Engineer: The target is a bacterial RNA-binding protein, or possibly one domain of it: MQYTKTSENPIVITIKKMPISLGQFLKFADLVQDGVEAKIVILQGEVKVNDSIETRRGRKLYPKDTVVFRDKTMLLVTGTCP

The starting binder is an antibody Fv: VH: QVQLKESGPGLVAPSQSLSITCTVSGFSLTNAIVNWVRQPPGKGLEWLGMILDDGITFYNSALKSRLSISKDNSKSQVFLKMNSLHTDDTARYYCARLTIPGLSYWGQGTTLTVSS VL: DIQMTQSPASLSASVGETVTITCRASGNINNRLAWYQQKQGKSPQLLVYYASSLLDGVPSRFSGSGSGTQYSLKINSLQPEDFGSYYCQHHDPRLRTFGGGTKLEIK

Predicted starting complex, target first:
């Protein structure tokens, strides 16, 4: 499967509280419009987590996980407000 | 090996209801999205709708009032039901699996003729 | 709903020629476009998804391109087995909309 090649530098996404489910992450990152769209794109194999295709929308994501969807490579990091 | 096979009544009178069954093998309906597509004789393809892994459905807006898609995961069967049939519903009906952004696995189709 | 207008409706070409089939959407579809080939008497077969991604096993003489509302399927060096009908499809996550089709006659 080939989708648009990602850049060498991932987009860093800061999440206040983890874990976050893959479906929730796609919505949070504004990559999909709602939970149903998230389910469809995940189930049809469009998303990779840590270089492997992930078809479970409930997959928990943790700090340092990478998510690839379409032409975006995203690195999840935890954020702490001062 | 992924396979889909449609079966239906073949011939139905106008105003009656249609029920077509898609029997699948090589994958689980609990992990799959299945679509229905039809093709009238000598004409193009028309998407009818789809059913998701958890049973959520989406339909062609022009046909939505007459269509129902359901499934039985334990029997590996997906059902297409259509009410109030017209002669214009004469077509070959296909089920197909969505495994990438596209319909990569298709059944052979089954012909429905709507005639008095 | 997005409407898909496919052209030409029919096309004749000789073996070895290059042909292009076009598909226009009534609004921006963000490269969510597939191409299918259907040989006479057979089920459709997916060739391209996301406008330009070739499915494994599809000959490299096929290529998809386009963006926004305008998309094309190009067949280089036409072969006898390429005869048949071609359909574009908008593959919005919730809905699928086919174009009207193009019948490619080889001779």
């Amino acid at each position: 499967m080939q989708y648009t090649k990602t850049s060498e530098n991932p987009i860093v996404i800061t999440i206040k509280k983890m874990p976050i489910s893959l479906g929730q992450f796609l919505k949070f990152a504004d990559l999909v419009q709602d939970g149903v769209e998230a389910k469809i794109v995940i189930l049809q194999g469009e998303v990779k987590v840590n270089d492997s295709i992930e078809t479970r929308r409930g997959r928990k994501l943790y700090p340092k996980d990478t998510v690839v969807f379409r032409d975006k490579t995203m690195l999840l990091v935890t954020g702490t407000c001062p | 090996q992924v396979q889909l096979k449609e079966s239906g009544p073949g011939l139905v009178a106008p105003s009656q209801s249609l029920s077509i069954t898609c029997t699948v093998s090589g994958f689980s309906l609990t992990n799959a999205i299945v679509n229905w597509v039809r093709q009238p004789p000598g004409k193009g393809l028309e998407w009818l709708g789809m059913i998701l892994d958890d049973g959520i459905t989406f339909y062609n807006s022009a046909l939505k009032s007459r269509l129902s898609i359901s499934k039985d995961n334990s029997k590996s069967q997906v059902f297409l039901k259509m009410n109030s049939l017209h002669t214009d519903d004469t077509a070959r009906y296909y089920c197909a699996r969505l495994t990438i952004p596209g319909l990569s696995y298709w059944g052979q189709g089954t012909t429905l003729t709507v005639s008095s | 709903d997005i409407q898909m207008t496919q052209s030409p409706a029919s096309l004749s070409a000789s073996v070895g020629e290059t042909v292009t089939i076009t598909c226009r959407a009534s609004g921006n579809i963000n490269n969510r476009l597939a191409w299918y080939q259907q040989k006479q008497g057979k089920s459709p077969q997916l060739l391209v998804y996301y406008a330009s991604s070739l499915l494994d096993g599809v000959p490299s003489r096929f290529s998809g391109s386009g963006s926004g509302t305008q998309y094309s399927l190009k067949i280089n060096s036409l072969q006898p087995e390429d005869f048949g009908s071609y359909y574009c499809q908008h593959h919005d996550p919730r809905l699928r909309t086919f174009g009207g089709g193009t019948k490619l006659e080889i001779k």

Where do they meet?

Analyst: At a helical stretch carrying V36, E37, K39, I40, L43 and Q44, and the loops around it. Target residues go unprefixed, H: and L: mark the heavy and light chains, and numbering is sequential along each. H:I33, H:L52 and H:F58 cover the hydrophobic patch of V36, I40 and L43, while salt bridges join H:D54 to K39 and L:R94 to D34. All structures and binding outcomes here are predictions, with no measurement behind them.

Engineer: Each round is compared with the template, the best design so far. What does H:P101M/L:D92Y do?

Analyst: H:P101, in CDR-H3, rests against E46, and L:D92, in CDR-L3, has no stable contact. The pair is predicted to be damaging. No reliable pose emerges, so neither mutation can be singled out.

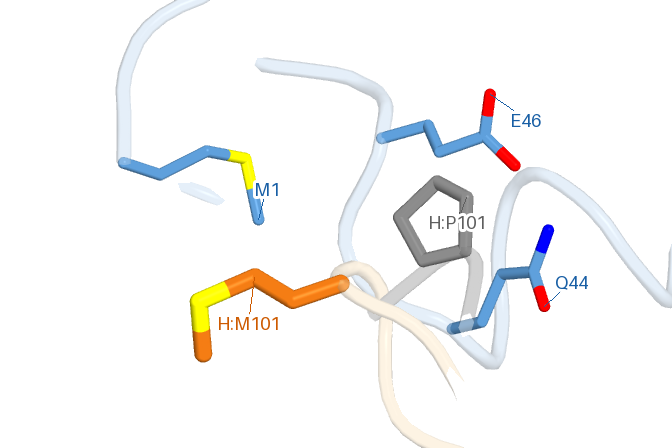
H:P101M overlaid on the template's pose near M1, Q44 and E46, with the old side chain gray, the new one orange and target residues blue. In every panel, a dashed line is a polar contact in that particular model; the text goes by what most predictions agree on, which may be fewer bonds.

Engineer: And L:R32G, in CDR-L1?

Analyst: The arginine pairs with E37 but also lies near the positive R70. Its removal is predicted to be tolerated, leaving the template as it is. Glycine makes no lasting contact, but L:R94 picks up E37 and L:R96 hydrogen-bonds to Q44. Those gains, and relief from repulsion, may offset the loss.

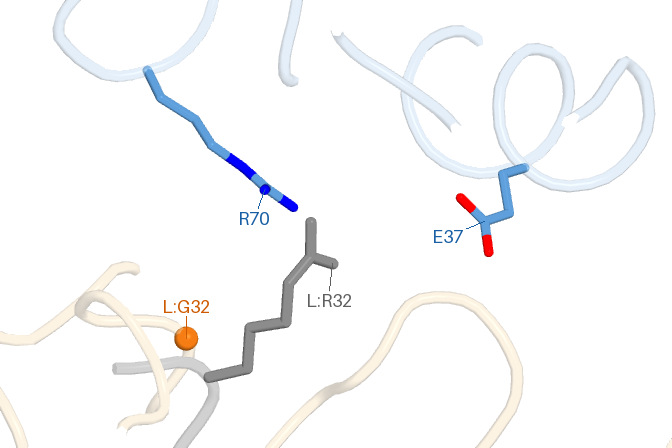
L:R32G beside E37 and R70.

Engineer: What about H:I56T/H:T99F?

Analyst: H:I56, in CDR-H2, only grazes K39, as H:T99, in CDR-H3, does Q44. This combination is predicted to be advantageous and becomes the template. The threonine holds no contact, while the phenylalanine lies against Q44, G45 and I53, and H:N31 gains a hydrogen bond to T55. The ring plausibly covers surface that threonine could not reach, though the two mutations are not separated here.

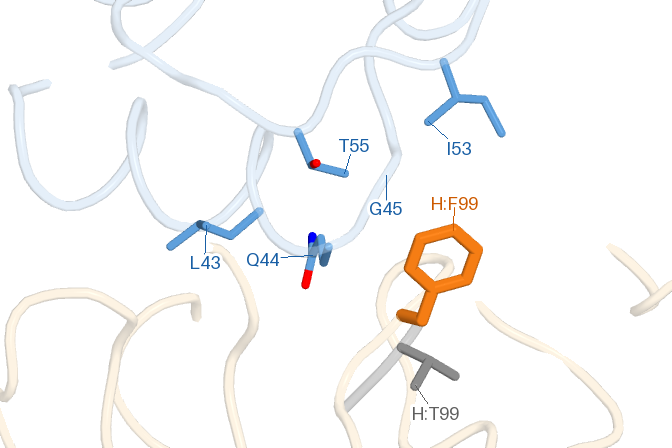
H:T99F among L43, Q44, G45, I53 and T55.

Engineer: How does L:R94L fare?

Analyst: This CDR-L3 arginine bridges to D34 and leans on V36. Leucine is predicted to be damaging. It merely brushes V36 and I40, and a new salt bridge from H:D53 to K39 does not make up the difference. Beside an acidic residue, charge seems to matter more than hydrophobicity.

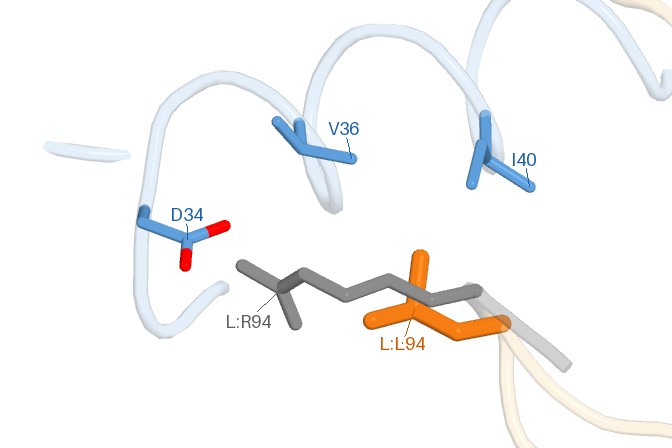
L:R94L with D34, V36 and I40.

Engineer: What happens with H:L52R/H:D54I, both in CDR-H2?

Analyst: H:L52 sits against K39 and I40, and H:D54 pairs with K39. The change is predicted to be severely damaging, and the complex has no trustworthy pose. Adding a positive charge near K39 while removing its acidic partner is a likely cause, but the blame cannot be divided.

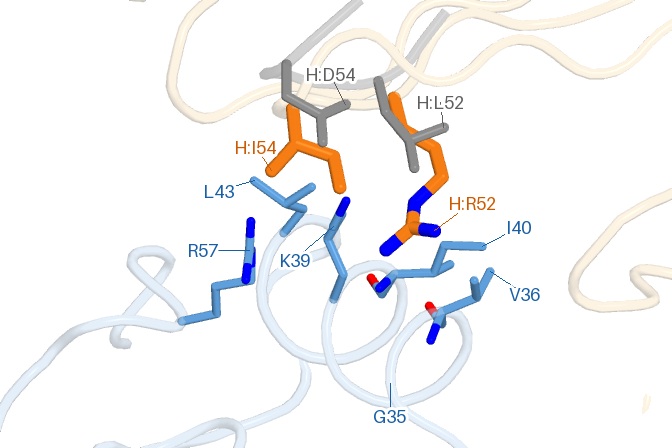
H:L52R/H:D54I overlaid on the template's pose near V36, K39, I40 and L43.

Engineer: And H:L98V/L:P93W?

Analyst: H:L98, in CDR-H3, lightly contacts I40, L43 and Q44, and L:P93, in CDR-L3, rests on E37. Together the mutations are predicted to be damaging. Valine meets Q44 and tryptophan spreads over V36, E37 and I40, but the pose moves and H:F99 comes off Q44 and G45. The bulky ring may gain its contacts at the expense of others.

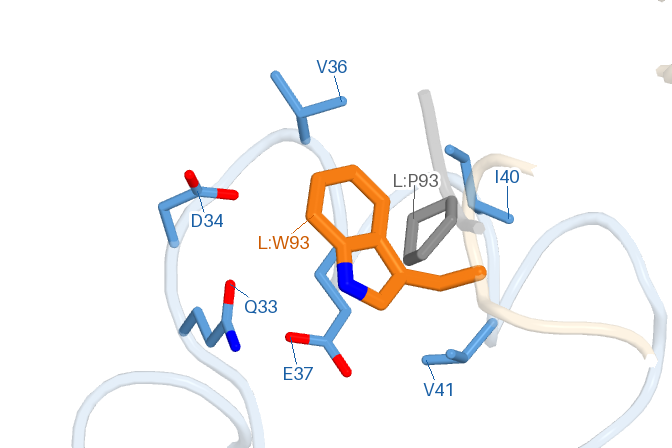
L:P93W among Q33, D34, V36, E37, I40 and V41.

Engineer: What does H:G102M do?

Analyst: This CDR-H3 glycine has no steady partner on the target. Methionine is predicted to be advantageous and joins the template. It has no steady partner either, but the pose shifts: H:I100 reaches E46, H:P101 moves from E46 to G45 and I53, and H:D53 pairs with K39, while the hydrogen bonds to T55 and E46 disappear. The effect is probably indirect, perhaps because replacing glycine restricts the loop's shapes.

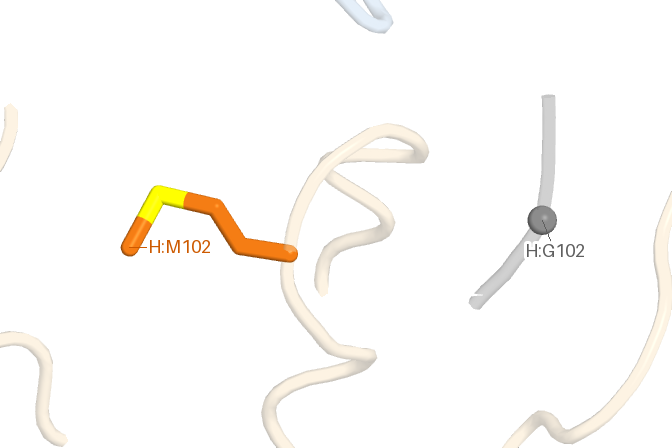
H:G102M with the earlier binder overlaid on the new pose, and no target residue near enough to draw.

Engineer: On that template, what about H:P101M/L:R94L?

Analyst: The proline now lies on G45 and I53, and the arginine still engages D34 and V36. This pairing is predicted to be very damaging, with no dependable pose. Losing the salt bridge probably contributes, as it appeared to earlier, and losing proline's rigidity may too.

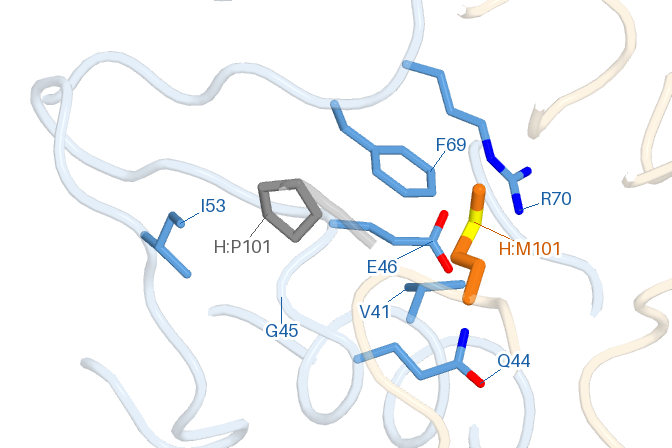
H:P101M overlaid on the template's pose, with nearby residues including Q44, G45, E46 and I53.

Engineer: And H:P101M alone?

Analyst: Replacing just that proline on G45 and I53 is predicted to be severely damaging. Methionine touches E46 and forms a backbone hydrogen bond with Q44, but H:F99 loses Q44 and I53, and H:I100 loses E46. In this version of the loop, proline may hold its neighbours in position.

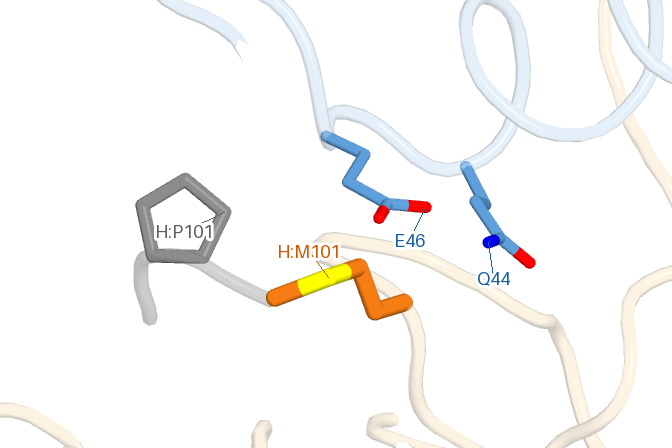
H:P101M near Q44 and E46, with the earlier binder overlaid on the new pose.

Engineer: How about H:P101M/H:L103P?

Analyst: The same proline is replaced, along with H:L103, a CDR-H3 residue without stable target contact. The pair is predicted to be advantageous, and both enter the template. In a shifted pose, H:M101 lies along E46, K48 and I53, its backbone hydrogen-bonding to that of G45. H:M50 and H:L52 settle on I40, although H:F99 gives up G45 and I53. H:P103 stays off the target, yet it is the only difference from the previous round. It may restore the rigidity that lets methionine fit.

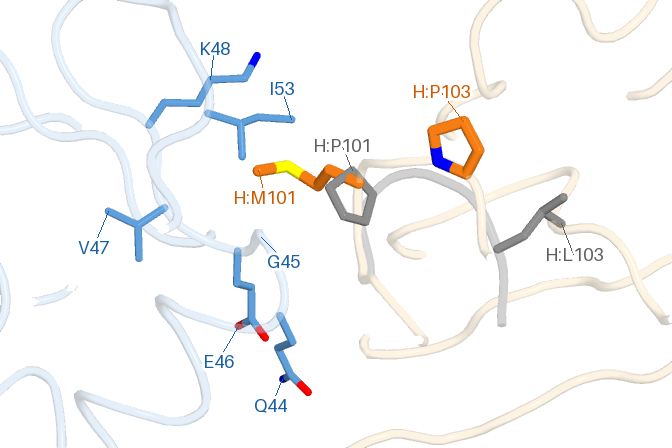
H:P101M/H:L103P beside Q44, G45, E46, V47, K48 and I53.

Engineer: What does H:T56I do?

Analyst: It restores the original CDR-H2 residue in place of a threonine with no lasting contact. The reversal is predicted to be tolerated, and the template keeps threonine. Isoleucine only skims V36 and K39. This position seems to matter little, which points to H:T99F as the likelier source of the earlier gain.

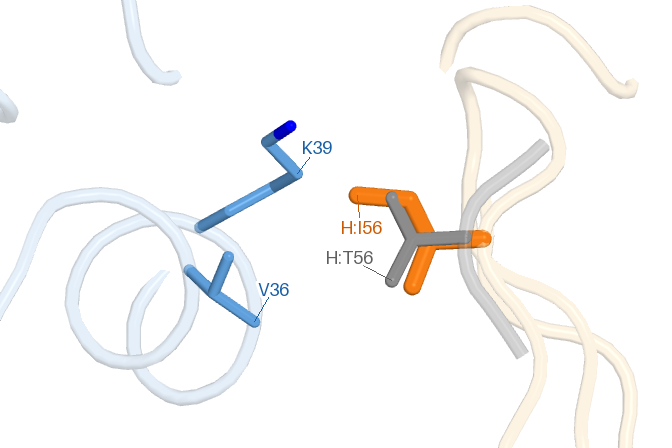
H:T56I near V36 and K39.

Engineer: And L:D92Y/L:R94L?

Analyst: L:D92 still has no stable contact, whereas L:R94 now bridges both D34 and E37. The combination is predicted to be strongly damaging. Tyrosine contacts and hydrogen-bonds to Q33, and leucine rests on V36, but the pose shifts, taking H:L52 off I40 and H:M101 off I53. L:R32 regains E37, apparently to little avail. Losing both of L:R94's salt bridges is a likely cause, though tyrosine may contribute.

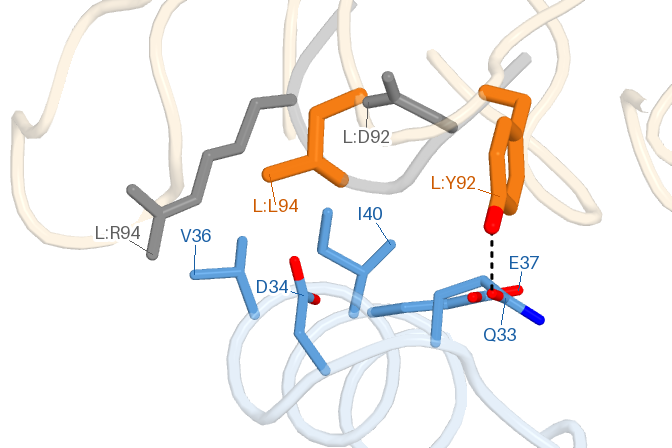
L:R94L/L:D92Y near Q33, D34, V36, E37 and I40, with the earlier binder overlaid on the new pose.

Engineer: What about H:S104D?

Analyst: This CDR-H3 serine makes no regular contact. Aspartate is predicted to be tolerated, without improving on the template. It also stays clear of the target, so its charge presumably has little to act on.

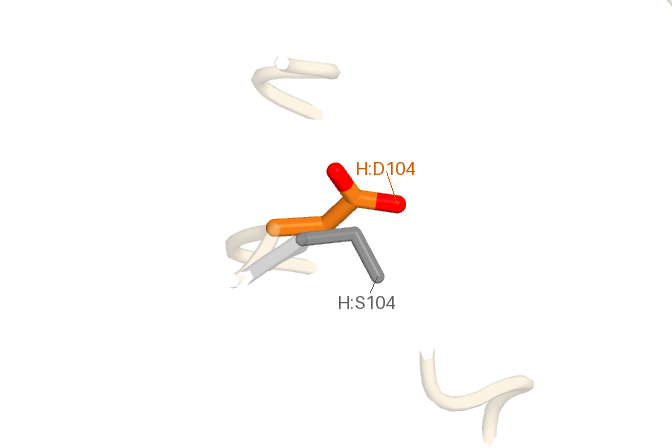
H:S104D, with no target residue near enough to draw.

Engineer: How does H:D53F/L:R32P fare?

Analyst: H:D53, in CDR-H2, rests on L43, and L:R32 lies against R70 despite their like charges. The double mutation is predicted to be damaging. Phenylalanine reaches K39, L43 and R57, and proline meets Y3, but H:M50 leaves I40 and H:D54 no longer packs against K39. Removing an acid from these basic surroundings may hurt, or proline may distort CDR-L1; this round cannot tell which.

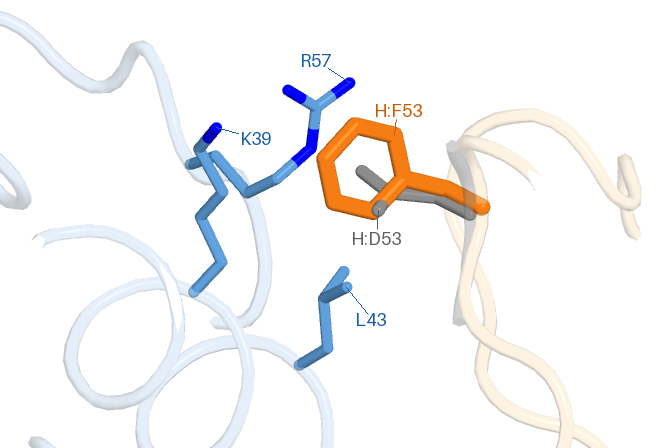
H:D53F with K39, L43 and R57.

Engineer: And H:I100V/L:P93S?

Analyst: H:I100 lies on Q44 and E46, with a backbone-to-backbone hydrogen bond to Q44, and L:P93 touches E37. These mutations are predicted to be tolerated, and the template stands. Valine and serine keep the same contacts, which suggests that neither depends on the exact side chain.

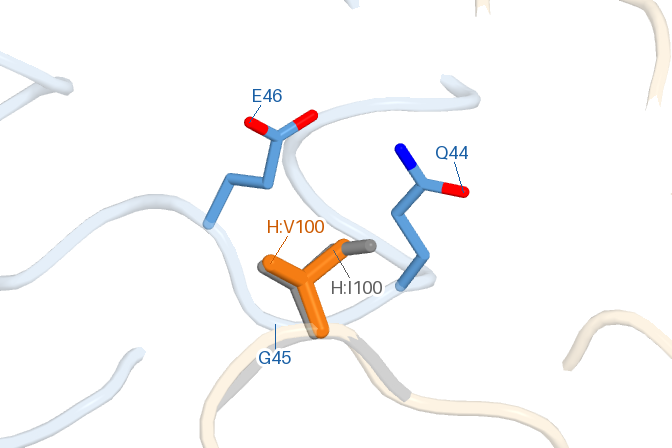
H:I100V beside Q44, G45 and E46.

Engineer: Which design comes out best overall?

Analyst: The one carrying H:I56T/H:T99F/H:P101M/H:G102M/H:L103P. It is predicted to bind far better than the start, with a confidently modelled interface in which H:M102 also reaches I53. Its sequence is: VH: QVQLKESGPGLVAPSQSLSITCTVSGFSLTNAIVNWVRQPPGKGLEWLGMILDDGTTFYNSALKSRLSISKDNSKSQVFLKMNSLHTDDTARYYCARLFIMMPSYWGQGTTLTVSS VL: DIQMTQSPASLSASVGETVTITCRASGNINNRLAWYQQKQGKSPQLLVYYASSLLDGVPSRFSGSGSGTQYSLKINSLQPEDFGSYYCQHHDPRLRTFGGGTKLEIK

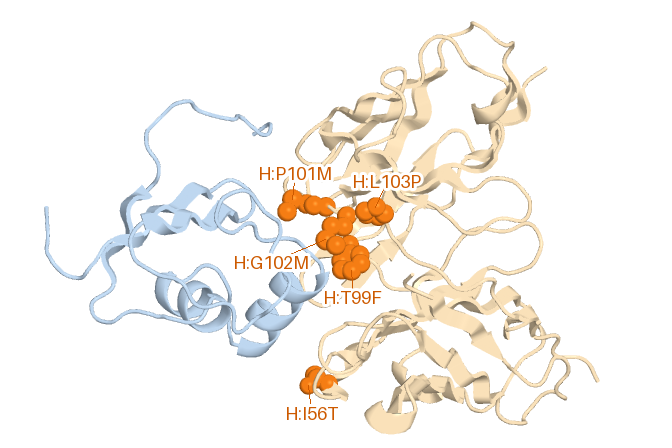
The whole final complex, with the target pale blue, the binder pale orange and side chains that differ from the start as orange spheres.

Engineer: So what does this target want from a binder?

Analyst: The predictions favor hydrophobic cover over V36, I40 and L43, supplied by H:I33, H:M50, H:L52 and H:F58. Around that patch they favor complementary charges: an acid at H:54 for K39, and arginine at L:94 for D34 and E37. Along Q44 to I53, they favor a CDR-H3 with backbone hydrogen bonds to Q44 and G45 and sizeable nonpolar side chains at H:99 to H:102, with methionine at H:101 accompanied by proline at H:103. Polar support comes from L:Y50 to E46 and L:R96 to Q44.

There appears to be latitude at H:56 and H:104, and for modest changes at H:100 and L:93. The predictions argue against leucine at L:94, methionine at H:101 without the nearby proline, combinations that strip acids from around K39, and bulky additions that displace existing contacts.